Biochemist: The target is a bacterial universal stress protein, with this sequence: MVQMKKILCAVDFSEASKEVASYAAYLAKGLNAEILVLYVAPSLSQYVGFHVPPSSIESFVKEIVAGADKSMESFLGEQFKDVNARGEVVTGYAAEEILNIAAEEKVELIVMGTHGRRGIDRILFGSVAERVVKNAQCPVLTVRPGASYA

The starting design is a 94-residue minibinder: MSLAEKLYKQSEKIVNDKKLAKELKKTVKNDEDLLKFLEENLDPEVVEYIKSIEEKYKEFLFEVFFWFVGGAISAKTAVKGLKILYEALKKAEQ

The predicted pose of the binder on its target:
């Protein structure tokens, strides 16, 4: 018997993330599962090539993380009402952090969008989704933003 | 005034102007929307400059706006990000 008691929902707080969250919340209710909602903020290493003082980048990233913590609180309250959910903000490369945390938490399902803020383009999957799907140790449910039958 | 400096000042004006910032947050949901908003609110030469710079700088510019739109950062923090970009562009163009 397949059990899904721990679900990871990766978000970037875009409009697409609201749709992704609605699918994750629906599944969690039906399965009586808990959800970890994950936001990955950029790491300092992503900006080494800018050749600006590291302290400036560090200060900026800290403010992003603090703001993301507040956005996460609102996001949880709006999107995961009546669901056993918690949020986490980490820094790093999105696919790597999603995979690492999914393994650490031993999640049994990852829910994520096919694309972030860029919407649907000519490539079916964004690079983050592609890497997560190829490397995850559990099923991955991908949500294509904007799909509607109504 | 360099194109990098014009980009910085005009972008700073957008996030600090209450009406423009409200419209930005209301209408921009993806990269295509953001580019359209910038085409409507920046000088045409600055828009062409955005299209001409290295992808990493363009991506950072867009990320700053999306962090601002999503509420993760304040206008003040957005301006800090825009200044980081400006300094990076100045060094790249030396």
């Amino acid at each position: 018997m397949v059990q899904m008691k721990k679900i990871l929902c990766a978000v970037d707080f875009s409009e697409a993330s609201k749709e992704v969250a609605s699918y994750a919340a629906y599944l969690a209710k039906g399965l009586n599962a808990e959800i970890l909602v994950l936001y990955v903020a950029p790491s300092l290493s992503q900006y080494v090539g800018f050749h600006v003082p590291p302290s400036s980048i560090e200060s900026f990233v800290k403010e992003i993380v603090a703001g993301a913590d507040k956005s996460m609180e609102s996001f949880l309250g709006e999107q995961f009402k009546d669901v056993n959910a918690r949020g986490e903000v980490v820094t790093g490369y999105a696919a790597e952090e999603i995979l690492n945390i999914a393994a650490e938490e031993k999640v049994e399902l990852i829910v994520m969008g096919t694309h972030g803020r860029r919407g649907i383009d000519r490539i079916l999957f964004g690079s983050v989704a592609e890497r997560v799907v190829k490397n995850a140790q559990c099923p991955v449910l991908t949500v294509r933003p904007g799909a509607s039958y109504a | 005034m360099s194109l990098a400096e014009k980009l910085y000042k005009q972008s700073e004006k957008i996030v600090n102007d209450k009406k423009l910032a409200k419209e930005l947050k209301k209408t921009v949901k993806n990269d295509e929307d953001l580019l359209k908003f910038l085409e409507e609110n920046l000088d045409p030469e600055v828009v062409e400059y955005i299209k001409s710079i290295e992808e990493k700088y363009k991506e950072f510019l867009f990320e700053v706006f999306f962090w601002f739109v999503g509420g993760a950062i304040s206008a003040k923090t957005a301006v800090k990000g825009l200044k980081i970009l400006y300094e990076a562009l100045k060094k790249a163009e030396q």

What does the site look like?

Structural biologist: The target offers a hydrophobic surface that includes Tyr47, Phe50, Phe60 and Ile64, along with a charged loop bearing Arg117 and Arg118. The binder meets these mainly with its fifth and sixth helices. All structures and binding effects here are computed predictions, not measurements.

Biochemist: We compare each mutant with the incumbent, the best design so far. What does W67L do to the binder?

Structural biologist: The predicted effect is neutral. Binder Trp67 hydrogen-bonds to target Tyr39 and lies against Pro42, Phe60 and Ile64, whereas the smaller leucine keeps only Ile64. A new hydrogen bond from the backbone of binder Gly71 to target Ser71 may partly compensate. The starting design remains the incumbent.

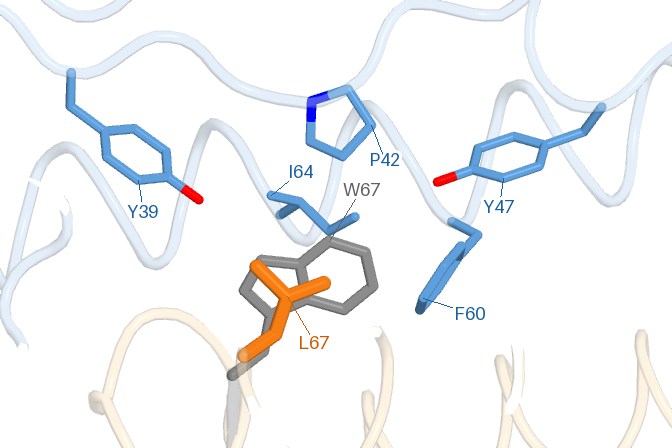
W67L near target Tyr39, Pro42, Phe60 and Ile64, with the old side chain gray, the new one orange and target residues blue. Dashes in these pictures mark polar contacts in a single prediction; only those that persist from model to model count as bonds in the text.

Biochemist: What about D31E+F60W?

Structural biologist: It is inferior by the score and is dropped. In helix 3, binder Glu31 retains aspartate's salt bridge to target Arg118 but loses the backbone hydrogen bond to Arg117. In helix 5, Trp60 meets the same target rings as phenylalanine: Tyr47, Phe50 and Phe60. The extra bulk may shift the fit, but neither substitution can be singled out.

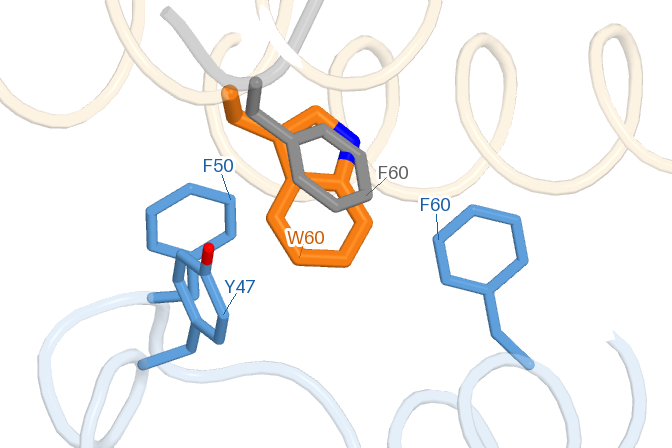
F60W beside target Tyr47, Phe50 and Phe60.

Biochemist: And I84S+A88E, in helix 6?

Structural biologist: That pair is expected to reduce affinity sharply, so it is discarded. Binder Ile84 originally rests against target Ser56, Ile57 and Phe60, and Ala88 against Phe50. The mutant has no reliable predicted placement, so its contacts are unknown. Plausibly, a small hydroxyl and a carboxylate are poor partners for this greasy surface.

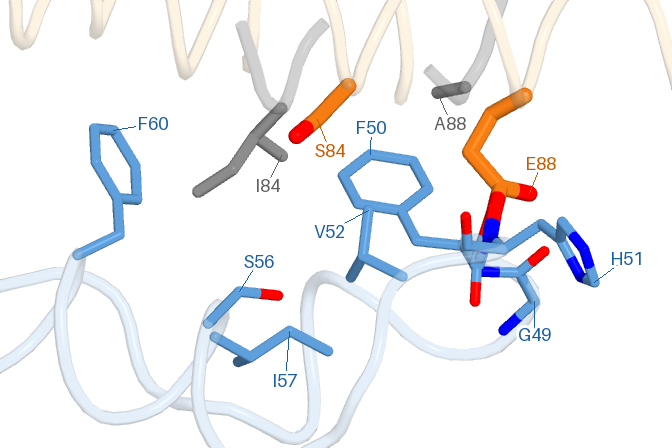
I84S+A88E with target Phe50, Ser56, Ile57 and Phe60.

Biochemist: How does D31L+I84K fare?

Structural biologist: The predicted effect is strongly negative, and the incumbent stays. Binder Leu31 touches target Arg118 and Gly119, but lacks aspartate's salt bridge and backbone hydrogen bond. Lys84 hydrogen-bonds to target Ser56 and still meets Phe60, but loses Ile57. Removing an acid beside arginines and putting a charge among hydrophobic groups could both be costly.

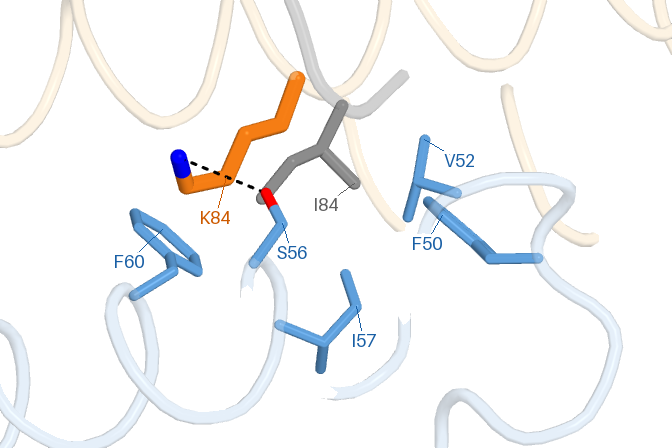
I84K near target Ser56, Ile57 and Phe60.

Biochemist: What happens with K56E+F60I, in helix 5?

Structural biologist: This mutant is far inferior by the score and is set aside. Binder Lys56 lies along target Phe50, which glutamate only grazes. Ile60 keeps target Tyr47 and Phe50 but no longer reaches the target's Phe60. A broad ring may bridge this aromatic cluster better than a short, branched chain, though the two substitutions are confounded.

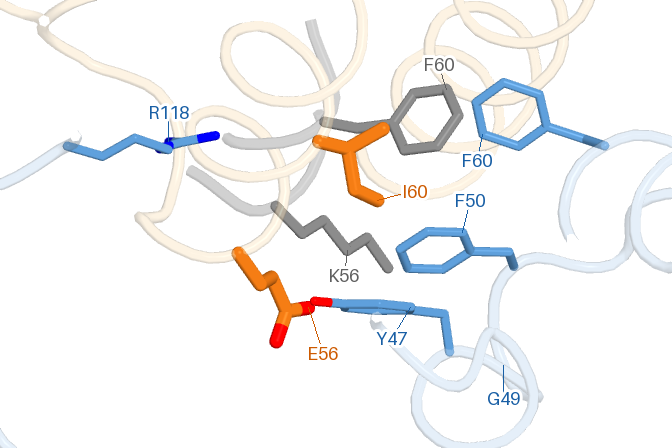
K56E+F60I facing target Tyr47, Phe50 and Phe60.

Biochemist: What does K80P do?

Structural biologist: It is expected to leave affinity about the same, and is not adopted. Binder Lys80, in helix 6, forms a salt bridge with target Glu63, while proline makes no lasting contact. Binder Thr77 also loses its hydrogen bond to that glutamate. Apparently these polar links add little, perhaps because water competes for them.

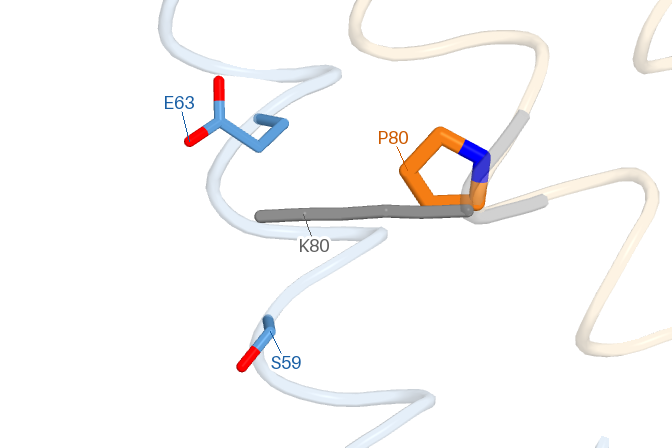
K80P near target Ser59 and Glu63.

Biochemist: And N30R+E63K?

Structural biologist: The score shows no real difference, so the incumbent holds. Binder loop residue 30 goes from brushing target Arg117 to brushing Pro145 and Gly146. Binder Glu63, in helix 5, hydrogen-bonds to target Tyr47 and touches Arg117, while lysine only skims Gln46 and Tyr47. Binder Glu59 loses its salt bridge to target Arg118 too. The contacts don't explain why this costs so little.

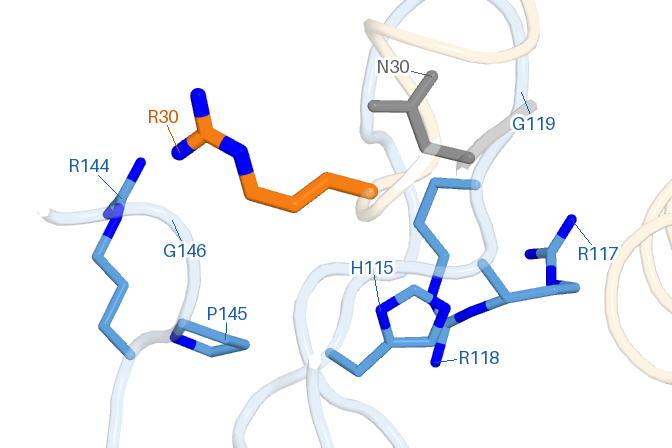
N30R with target Arg117, Pro145 and Gly146.

Biochemist: What is the outcome of A72V+T77V?

Structural biologist: The predicted effect is positive, and this mutant becomes the incumbent. Binder Ala72, in the loop between helices 5 and 6, makes only glancing contact, whereas valine settles against target Ile64, Gly67 and Ala68. Glycine and alanine leave room on a helix face, which the added methyl groups probably fill. Val77, in helix 6, keeps threonine's contacts with target Phe60 and Glu63 while giving up the hydrogen bond. Binder Asp31 and Glu59 also gain contacts with target Arg117. The credit belongs to the pair, since neither substitution is tested alone.

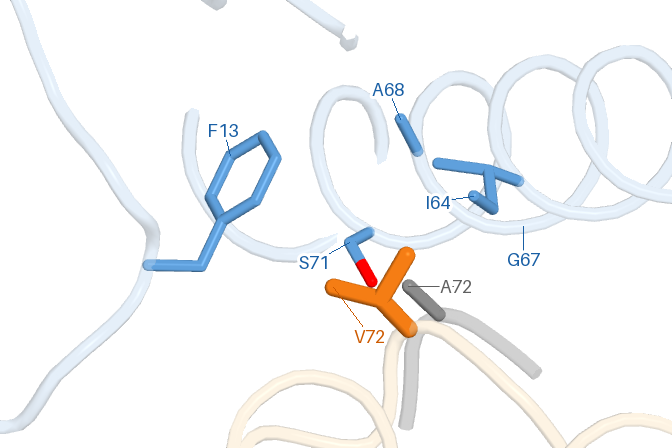
A72V beside target Ile64, Gly67 and Ala68.

Biochemist: On that background, what does K56I do?

Structural biologist: Its predicted effect is negligible, so lysine stays. In the incumbent, binder Lys56 hydrogen-bonds to the backbone of target Gly49 and leans on Phe50. Isoleucine keeps only the latter contact, suggesting that a hydrocarbon surface suffices there.

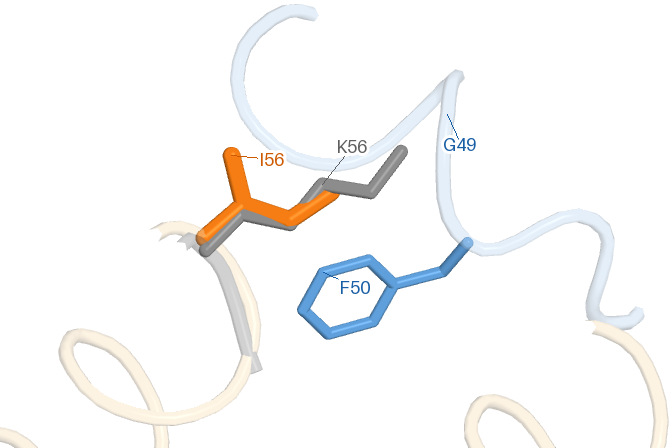
K56I next to target Gly49 and Phe50.

Biochemist: And K56E+E59R?

Structural biologist: Affinity is expected to stay much the same, and the incumbent is kept. Binder Glu56 loses the bond to target Gly49 but this time holds on to Phe50. Arg59, in helix 5, forfeits glutamate's salt bridges to target Arg117 and Arg118, so those seem dispensable. The result also points toward F60I as the trouble in K56E+F60I, although the backgrounds differ.

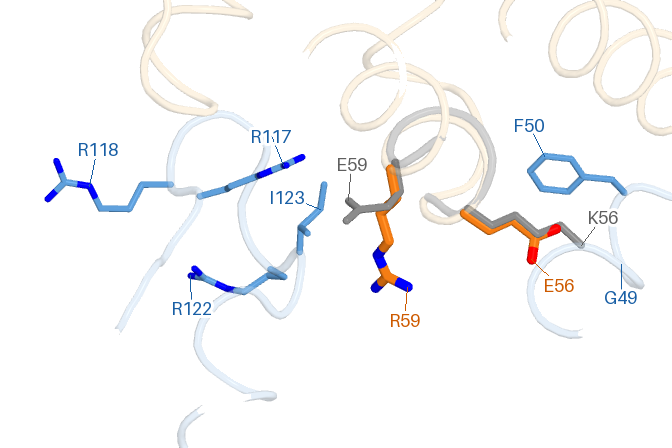
K56E+E59R with target Gly49, Phe50, Arg117 and Arg118.

Biochemist: How about V64I+I84V?

Structural biologist: It is level with the incumbent by the score and is not retained. Binder residue 64, in helix 5, only brushes target Phe60 with either side chain. Val84 touches target Ser56 and Ile57, where isoleucine in this comparison touches Ser56 and Phe60. Unlike serine or lysine, valine keeps the position nonpolar, which may be why it is tolerated.

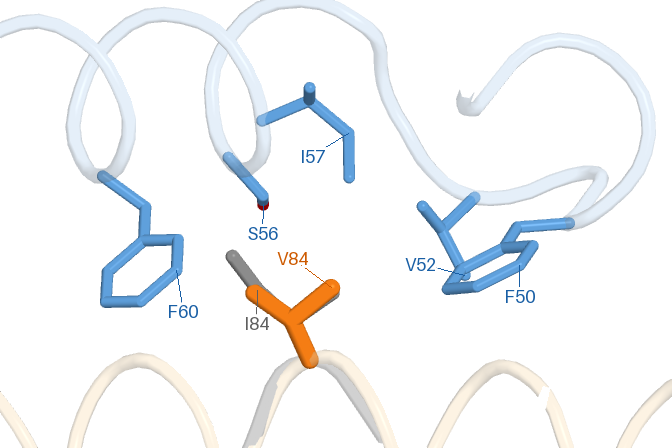
I84V near target Ser56, Ile57 and Phe60.

Biochemist: What does the charge reversal E55K do?

Structural biologist: The predicted effect is neutral, leaving the incumbent in place. Binder Glu55, in helix 5, pairs with target Arg118, while lysine makes only faint contact with Asp121 and Ile123. Binder Asp31 and Glu59 also lose their salt bridges to target Arg117. Again, charge pairs with this loop appear to contribute little.

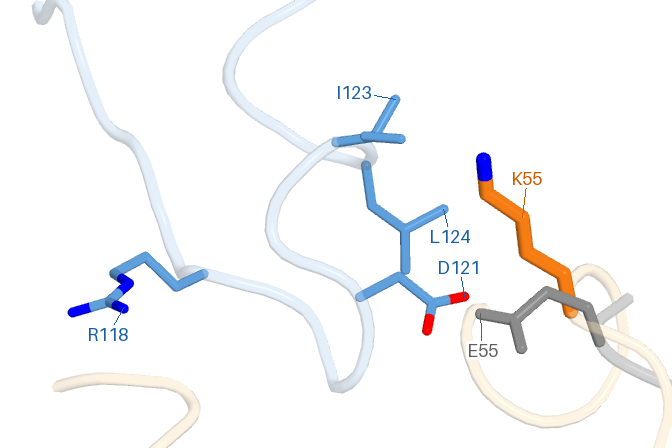
E55K with target Arg118, Asp121 and Ile123.

Biochemist: And G70T?

Structural biologist: It is expected to enhance affinity, and this mutant takes over as the incumbent. Binder Gly70, in helix 5, has no side chain and no persistent target contact. Threonine reaches Phe13 and Ser14 in a target loop, and binder Asn30 gains a contact with target Gly119. This substitution comes alone, so it earns the credit. Its small, branched side chain probably covers surface that glycine leaves bare.

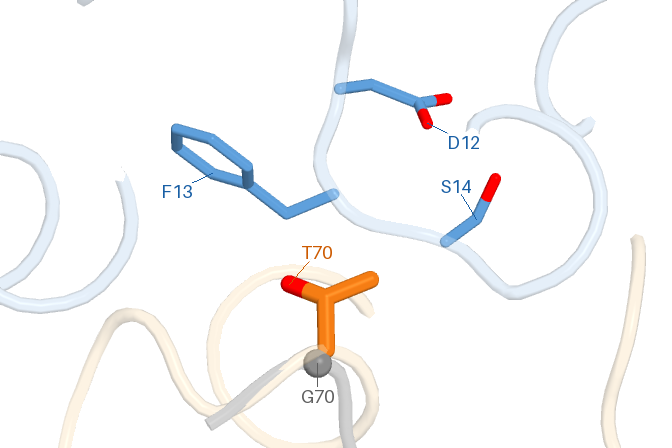
G70T beside target Asp12, Phe13 and Ser14.

Biochemist: What about K91R, in helix 6?

Structural biologist: The score hardly moves, so the incumbent stands. Both binder side chains lie against target His51, and arginine adds a hydrogen bond to its backbone. Binder Asn30 meanwhile loses target Gly119. The extra bond brings no evident net gain.

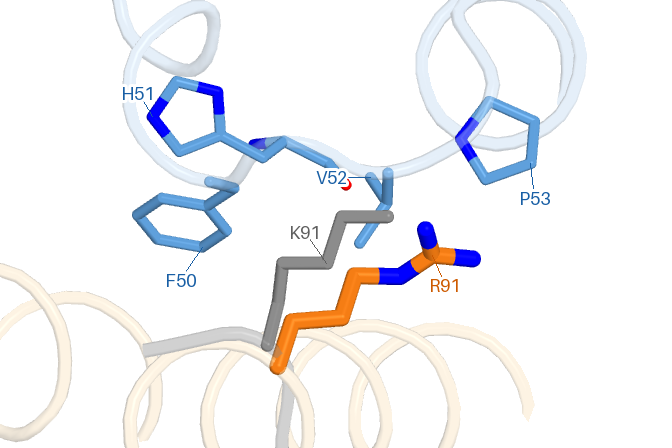
K91R near target Phe50, His51 and Val52.

Biochemist: And I84V by itself?

Structural biologist: No appreciable change in affinity is predicted, and isoleucine stays. Binder Ile84 touches target Ser56, Ile57 and Phe60, while the shorter valine keeps only Ser56. Binder Val64 and Ile73 now meet target Phe60, so other nonpolar residues may make up the loss.

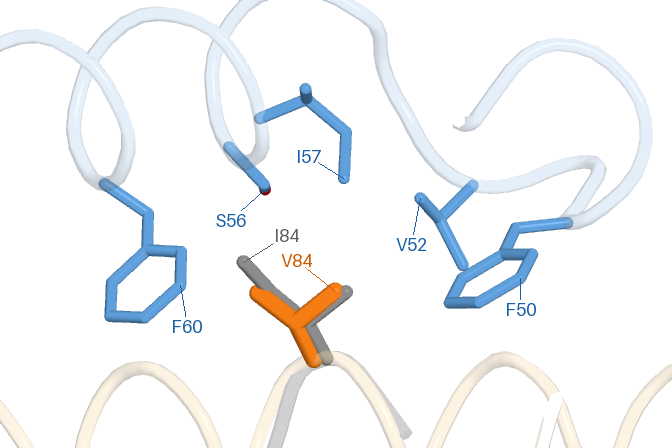
I84V with target Phe50, Ser56, Ile57 and Phe60.

Biochemist: Which design is best overall?

Structural biologist: The one carrying G70T+A72V+T77V. It is far superior to the start by the score, and its interface is predicted with confidence. Its sequence is: MSLAEKLYKQSEKIVNDKKLAKELKKTVKNDEDLLKFLEENLDPEVVEYIKSIEEKYKEFLFEVFFWFVTGVISAKVAVKGLKILYEALKKAEQ

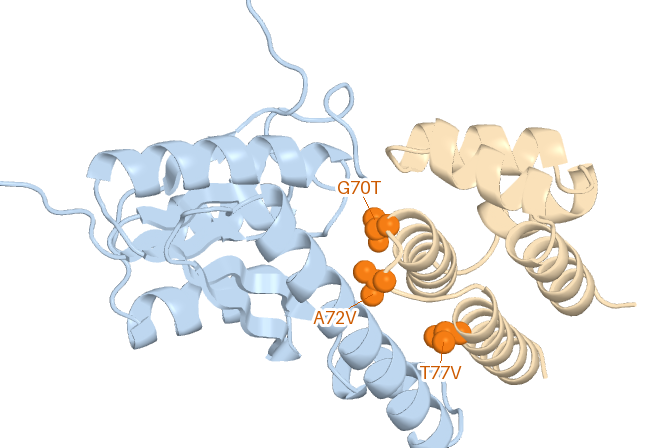
The whole final complex, with the target pale blue, the binder pale orange and the side chains from G70T+A72V+T77V as orange spheres.

Biochemist: So what does this target want from a binder?

Structural biologist: The predictions favor a broad, closely fitted nonpolar surface. At its center, they favor binder Phe60 among target Tyr47, Phe50 and Phe60, a branched hydrophobic residue at 84, and alanine at 88 against target Phe50. Small branched side chains extend it: threonine at 70 against target Phe13 and Ser14, and the valine pair at 72 and 77 along the target helix from Phe60 to Ala68. Binder Trp67 makes extensive contacts, but leucine does about as well.

The predictions argue against polar or charged residues at 84 and 88, and against replacing binder Phe60 or Asp31, which faces the target's arginine loop. All those warnings come from paired substitutions, so individual blame is uncertain. Binder positions 55, 56, 59, 63, 80 and 91 accept the changes tried in at least one mutant. Here the models reward filling unused space more than adjusting salt bridges or adding a hydrogen bond.